Pairing a minibinder with a strand of an Olsenella PPC domain

An exposed β-strand poses a chemical problem: its backbone offers hydrogen bonds, but a partner must also accommodate the side chains around them. On this PPC domain-containing DNA-binding protein from Olsenella, those mix acidic, basic and aromatic groups.

The target: MRCFESPAGGRVMVVRLNRGDLLRESIEQAIAEHNISDGCLACGYGTLDNCTLHMINTIEEFPAREDFVSWKGYPLELVSMTGVIADGVPHIHAVVSDKGKATGGHLEYGCSVIYLAEIVIYEHAGMSLTRESSDWGPLELVERQG

The starting 71-residue binder: GRLRVEVRRLPEIVVISAPLGQPMLERLAREAGVSVAEMERRVQAEFARLADILFARGPDEPDSEVFDLEF

Modelled complex:
């Protein structure tokens, strides 16, 4: 277990997306344009008509299998988003639903907003994290050198 | 390098199953001479293309197919 502490509070950013905006791509653009290096997606919700999420489908160590689940031209509620921004790169999971079920997973590109989406980002000022390859597969969260 | 994927059409969704972990992405990127980030973009583009193929199929066409992808 590793812990990282931010010495100071940062900005709060609200990202409003409209019909036709691409969810992950727009969030990444907002992060880059506002020069956010470290932070979190505090919440996010909206409606989508195209979506792709991925999730693990095995618990074995070698090699992991993953499913990439896509909806195309289909009404979805974006119920939640969570994520950590390190070194300007967000790692985001989301939950989408229709009236029958909810599905969660890692947020991929190509998810399009049909009516609206609104996302809140908290900046962690003074924090300097990045992700590096590890010996056991998943990227590690580490402090940037410098 | 090669990646074998299974693509299945279900009611309302398409599912792509692949052994696409960090070691596989690193291998594909190394063999193609590109960054891991660039390889991830290429794989995602191919997965989107395959999903569109199965979304477009009629009710009398197969609901699944295995593809061998080259990167």
């Amino acid at each position: 277990m590793r812990c990282f502490e931010s010495p100071a509070g940062g900005r709060v950013m609200v990202v409003r997306l409209n019909r036709g905006d691409l969810l992950r791509e727009s969030i990444e653009q907002a992060i880059a344009e506002h020069n956010i290096s470290d932070g979190c997606l505090a919440c996010g919700y909206g409606t989508l008509d195209n979506c792709t999420l991925h999730m693990i489908n095995t618990i074995e160590e070698f090699p992991a299998r993953e499913d990439f689940v896509s909806w195309k031209g289909y009404p979805l509620e974006l119920v939640s988003m969570t994520g950590v921004i390190a070194d300007g790169v967000p790692h985001i999971h989301a939950v989408v639903s229709d009236k029958g079920k909810a599905t969660g997973g890692h947020l991929e590109y190509g998810c399009s907003v049909i009516y609206l989406a609104e996302i809140v980002i908290y900046e962690h000022a003074g924090m300097s994290l990045t992700r590096e390859s590890s010996d056991w597969g998943p990227l590690e969260l580490v402090e940037r050198q410098g | 390098g090669r990646l074998r994927v299974e693509v299945r059409r279900l009611p309302e969704i398409v599912v792509i199953s692949a052994p696409l972990g960090q070691p596989m992405l690193e291998r594909l990127a190394r063999e193609a001479g590109v960054s891991v980030a660039e390889m991830e973009r290429r794989v995602q583009a191919e997965f989107a293309r395959l999903a569109d193929i199965l979304f477009a199929r009629g009710p009398d066409e197969p609901d699944s197919e295995v593809f061998d992808l080259e990167f």

The binder lays its second strand along the target's Glu66 to Ser70, with two helices making further contacts. Every structure and outcome here is a computer prediction, and none comes from an experiment. Each step modifies the best design so far, initially this starting sequence, and changes always refer to binder residues.

1. Q: What happens with V14S and S17H, when Val14 pairs its backbone with target Ser70 and Ser17 hydrogen-bonds to target Asp67? A: Predicted affinity falls sharply, and the binder has no reliable placement. Serine favors strands less than valine, and histidine may be too bulky beside the aspartate, so either could be responsible.

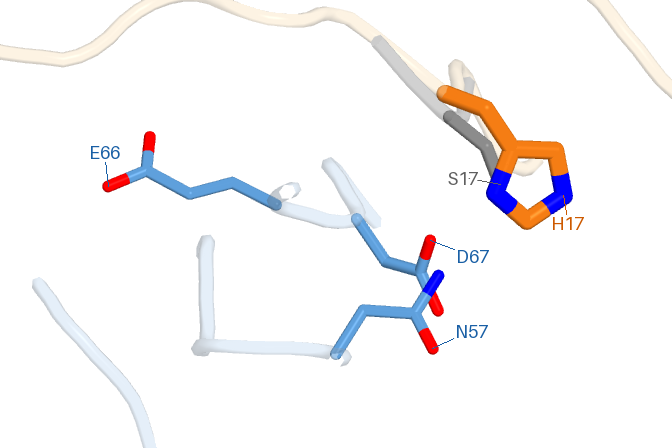
S17H near target Asn57, Glu66 and Asp67, with the old side chain gray, the new one orange and target residues blue. Here and below, any dashes link polar atoms that lie close in one sampled model; a bond that most other predictions lack is treated as absent in the text.

2. Q: Binder Glu12 rests against target Tyr74, Ile13 covers target Val69, Ser70 and Trp71, and Glu26 hydrogen-bonds to target Ser133. How do E12L, I13L and E26Q fare? A: They are predicted to impair binding severely. The modelled complex is too uncertain to show which change matters.

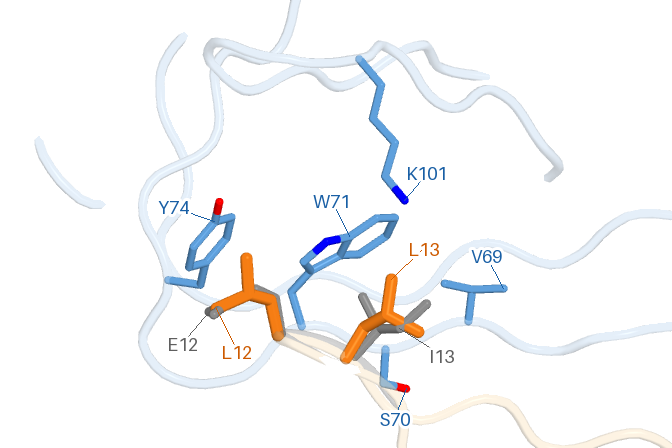
E12L and I13L with target Val69, Ser70, Trp71 and Tyr74.

3. Q: What about S17N and F47M, which replace the serine bonded to target Asp67 and the ring lying against target Phe68? A: The pair is expected to hurt badly, leaving no dependable pose. Asparagine may have the wrong reach, or flexible methionine may be a poor substitute for an aromatic ring.

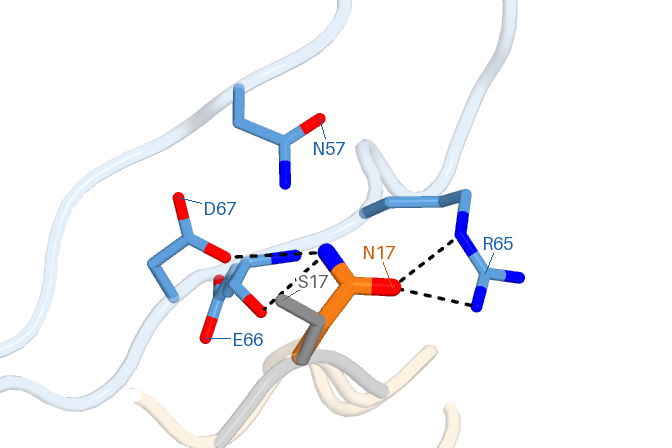
S17N beside target Arg65, Glu66 and Asp67.

4. Q: Binder Val15 touches target Asp67 and Val69, and Ser17 bonds to that same aspartate. What do V15A and S17A do? A: The variant is far inferior by the score, and its position is unresolved. Alanine removes both nonpolar surface and a hydroxyl, plausibly weakening the strand's grip.

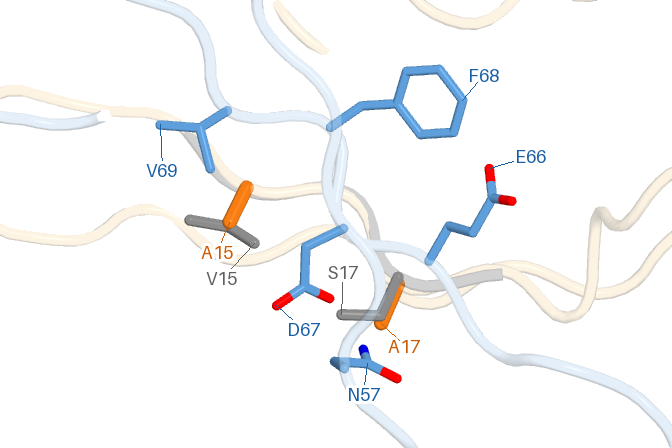
V15A and S17A laid onto the earlier design's pose, near target Asp67, Phe68 and Val69.

5. Q: How does the binder respond to E12L and V15N, at its contacts with target Tyr74 and with target Asp67 and Val69, respectively? A: It is predicted to bind much more weakly, without a settled pose. Asparagine may suit the neighboring valine poorly, but E12L also appears in step 2 and remains a suspect.

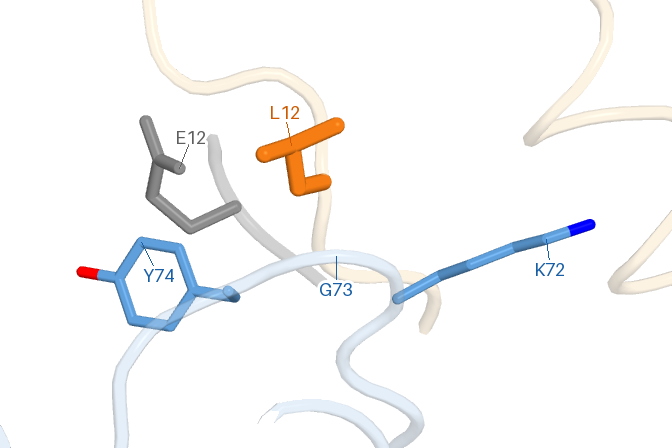
E12L near target Lys72, Gly73 and Tyr74.

6. Q: Binder Val14 meets target Ser70 backbone to backbone. What does V14M do alone? A: Predicted affinity falls, and the docking becomes uncertain. Methionine has the same backbone groups, so its longer side chain may disturb how the strand sits.

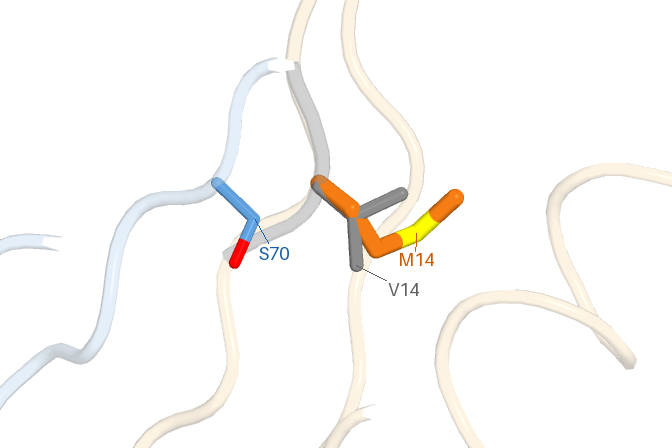
V14M opposite target Ser70.

7. Q: Binder Pro23 has no steady target contact, while Gln44 leans on target Tyr109 and hydrogen-bonds to its backbone. What follows from P23A and Q44N? A: They are predicted to improve binding, and both are kept. Asn44 preserves those contacts and adds a hydrogen bond to target Glu108, while binder Glu40 now touches target Tyr109. The shorter amide probably fits this loop well, although Ala23 could contribute indirectly.

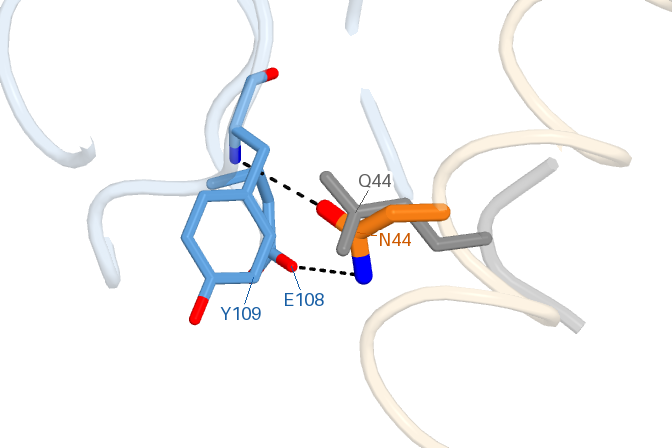
Q44N with target Glu108 and Tyr109.

8. Q: What comes of V14L and D52Y, given Val14's backbone pairing with target Ser70 and Asp52's salt bridge with target Lys72? A: A steep drop in affinity is predicted, and no trustworthy pose emerges. Tyrosine cannot form the salt bridge, and leucine, like methionine earlier, may be too long at position 14.

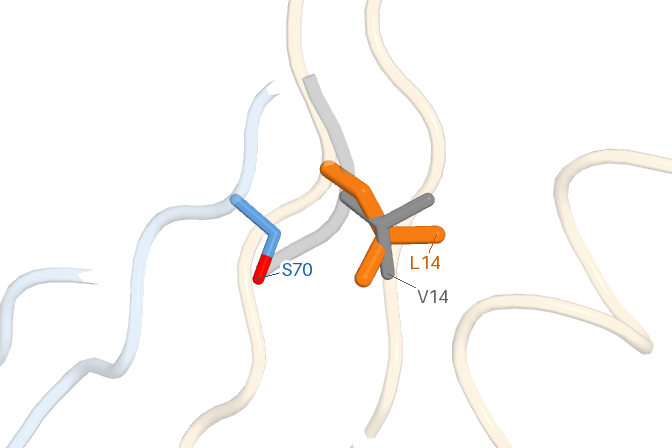
V14L opposite target Ser70.

9. Q: Binder Pro19, just past the strand, makes no lasting target contact. What does P19N bring? A: It is expected to hurt considerably. Asn19 only grazes target Arg65, and binder Asn44 loses its bond to the backbone of target Tyr109. The loop may give up proline's rigidity for little return in this sequence.

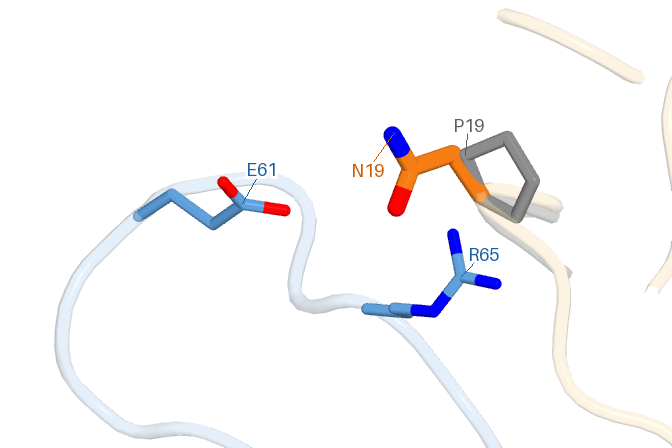
P19N near target Glu61 and Arg65.

10. Q: Binder Ile16 pairs with target Phe68; Glu40 forms a salt bridge with target Arg24, near Glu108 and against Tyr109; and Phe55 covers target Ser70, Trp71 and Lys72. What of I16M, E40R and F55T? A: The variant is predicted to bind far more weakly, with no clear placement. Arginine could repel target Arg24 and threonine sacrifices a large ring, but no change is isolated.

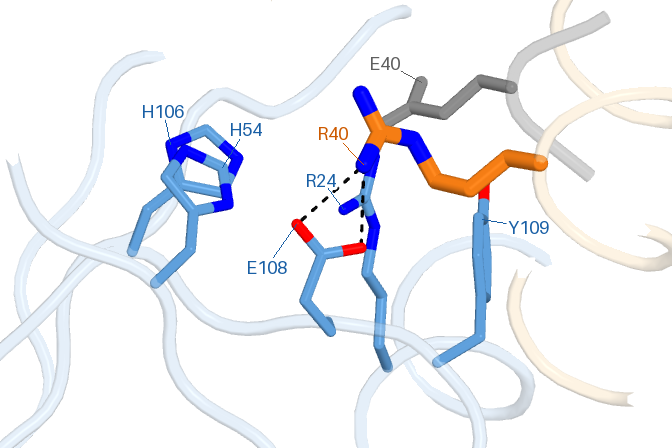
E40R among target Arg24, His106, Glu108 and Tyr109.

11. Q: What is the effect of E12N, where binder Glu12 lies against target Tyr74? A: Predicted affinity rises, and Asn12 is carried forward. It touches the same tyrosine, so the contacts do not explain the gain. A short, neutral, polar side chain may simply suit this loop.

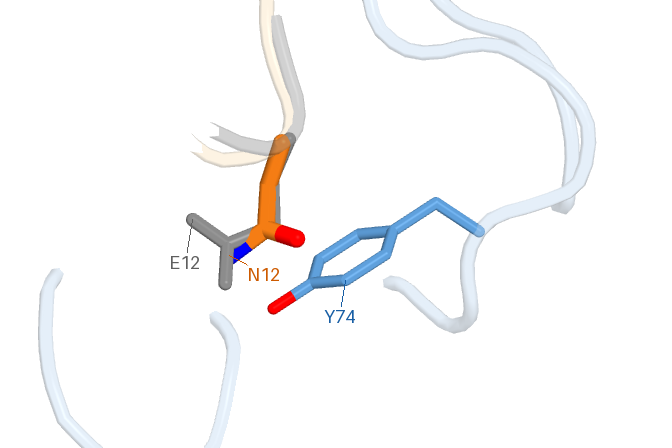
E12N beside target Tyr74.

12. Q: Binder Ala18 pairs with target Glu66, Pro19 now brushes target Arg65, and Ile53 has no steady target contact. How do A18V, P19N and I53E perform? A: They are predicted to impair binding greatly. Val18 reaches target Phe68, and Asn19 hydrogen-bonds to target Glu61, Arg65 and the Pro63 backbone. However, binder Ile13, Leu20 and Asn44 lose contacts, and a charge at position 53 might unsettle the binder's own helix packing.

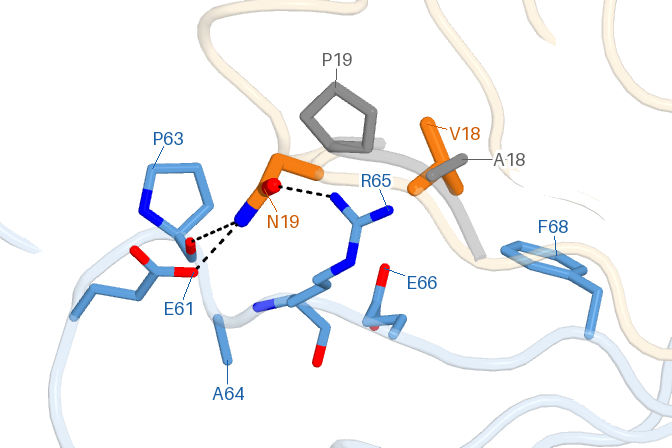
A18V and P19N with target Glu61, Pro63, Arg65, Glu66 and Phe68.

13. Q: And if A18V and P19N come instead with I16V, at the residue whose backbone pairs with target Phe68? A: This version is superior by the score and becomes the best design so far. The backbone pairing holds, Val18 touches target Phe68, and Asn19 hydrogen-bonds to target Glu61 and Arg65, though binder Leu20 and Asn44 again lose contacts. The contrast with step 12 could reflect gaining Val16, retaining Ile53, or both.

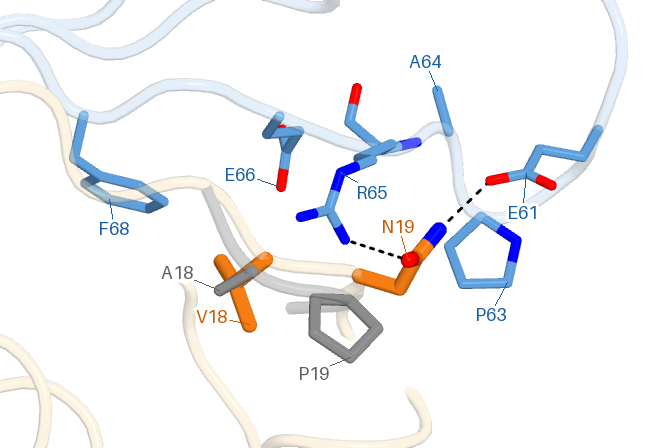
A18V and P19N near target Glu61, Arg65, Glu66 and Phe68.

14. Q: Binder Ile13 spans target Val69 to Trp71, and Val14 pairs with target Ser70. What happens with I13V and V14A? A: Predicted affinity is about level, and neither change is kept. Both positions retain their contacts. Binder Asn44 regains its bond to the backbone of target Tyr109, while Phe55 leaves target Ser70 and Trp71, perhaps an even trade.

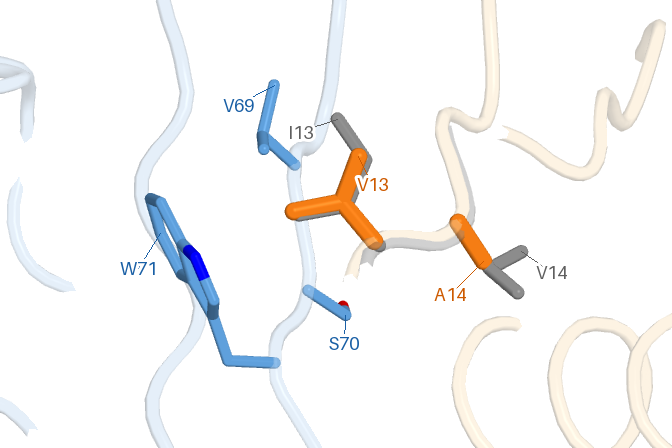
I13V and V14A along target Val69, Ser70 and Trp71.

15. Q: What about I13S, at that same Val69 to Trp71 patch of the target, with E26R, which replaces the hydrogen-bond partner of target Ser133? A: The pair is expected to help, and both changes stay. Ser13 touches only target Trp71, and Arg26 skims target Ser133 and Leu139. Binder Asn12 gains a hydrogen bond to target Tyr74 and Asn44 recovers its backbone bond to target Tyr109, while binder Glu6 loses a salt bridge with target Arg65. The benefit may come from this resettling rather than from either new side chain's contacts.

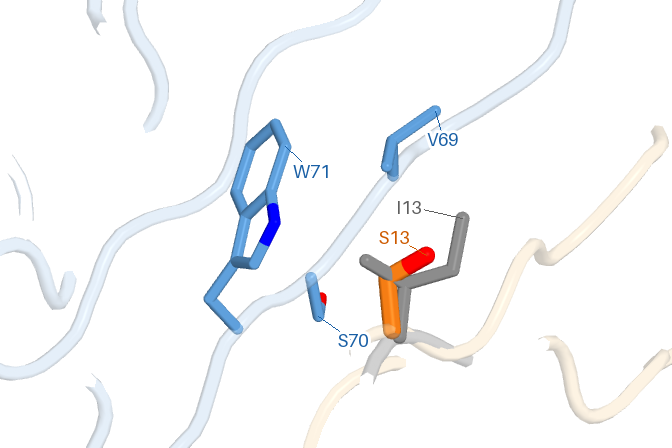
I13S beside target Val69, Ser70 and Trp71.

16. Q: Binder Val18 contacts target Glu66 and Phe68, Asn44 bonds to target Glu108 and Tyr109, and Phe55 meets target Trp71 and Lys72. Where do V18Y, N44D and F55Q lead? A: Predicted affinity falls. Tyr18 adds a hydrogen bond to target Glu66, but Asp44 loses its hydrogen bonds and sits near the like charge of target Glu108. Gln55 scarcely reaches target Lys72, and binder Glu40 parts from target Arg24 and Tyr109. The helix's losses probably outweigh the strand's gains.

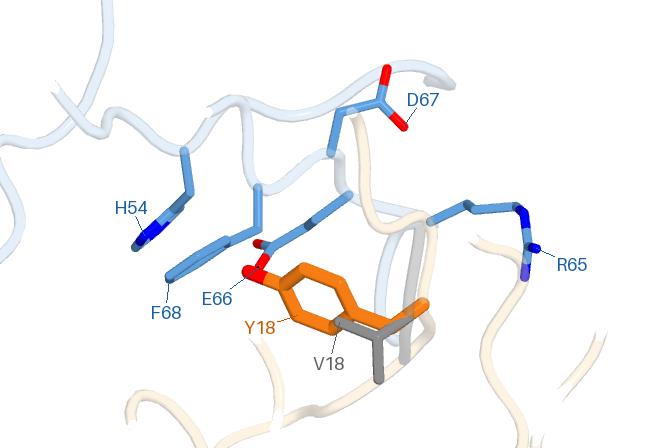
V18Y with target Glu66, Asp67 and Phe68.

17. Q: What do V18M and N19P do, replacing the valine against target Phe68 and the asparagine bonded to target Glu61 and Arg65? A: The binder is predicted to bind much more weakly. Met18 keeps the valine's contacts, but Pro19 cannot make those hydrogen bonds, and binder Ser17, Gln22 and Asn44 also lose contacts. Together with step 9, this suggests that Asn19's value depends on its neighbors.

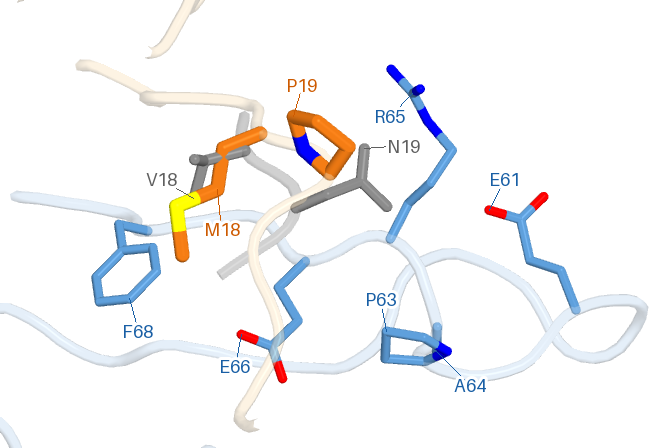
V18M and N19P near target Glu61, Arg65, Glu66 and Phe68.

The best design overall comes from step 15 and carries E12N, I13S, I16V, A18V, P19N, P23A, E26R and Q44N. It is far superior to the start by the score, with a confidently predicted interface.

Its sequence: GRLRVEVRRLPNSVVVSVNLGQAMLRRLAREAGVSVAEMERRVNAEFARLADILFARGPDEPDSEVFDLEF

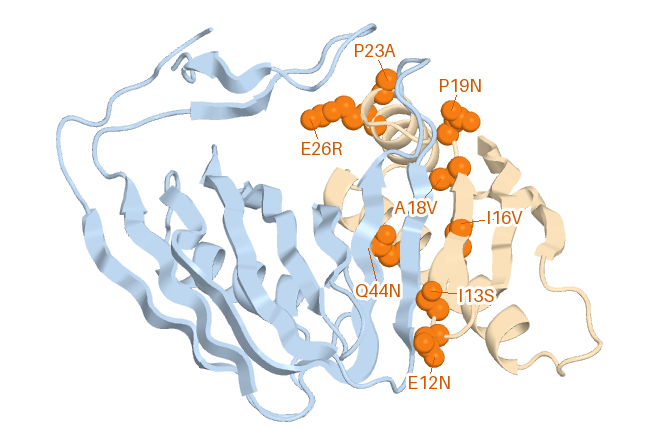
The final complex, with the target pale blue, the binder pale orange and side chains that differ from the start as orange spheres.

What does this target want? The predictions favor a strand whose positions 14, 16 and 18 pair with target Ser70, Phe68 and Glu66, using compact side chains such as valine. Binder Val15 supplies nonpolar contact with target Val69, and Ser17 a small hydroxyl for target Asp67. At the strand's ends, the favored design has Asn12 against target Tyr74, a small Ser13, and Asn19 bonded to target Glu61 and Arg65, the last only in company with Val16 and Val18.

On the binder's second helix, the predictions favor a neutral amide at 44 for target Glu108 and Tyr109, acids at 40 and 52 for target Arg24 and Lys72, and aromatic rings at 47 and 55 for target Phe68 and Trp71. They disfavor methionine at 14 and, less certainly because these changes came in groups, leucine at 12 or 14, replacing Val15 or Ser17, an acid at 44 or 53, and removing the helix's rings or salt bridges.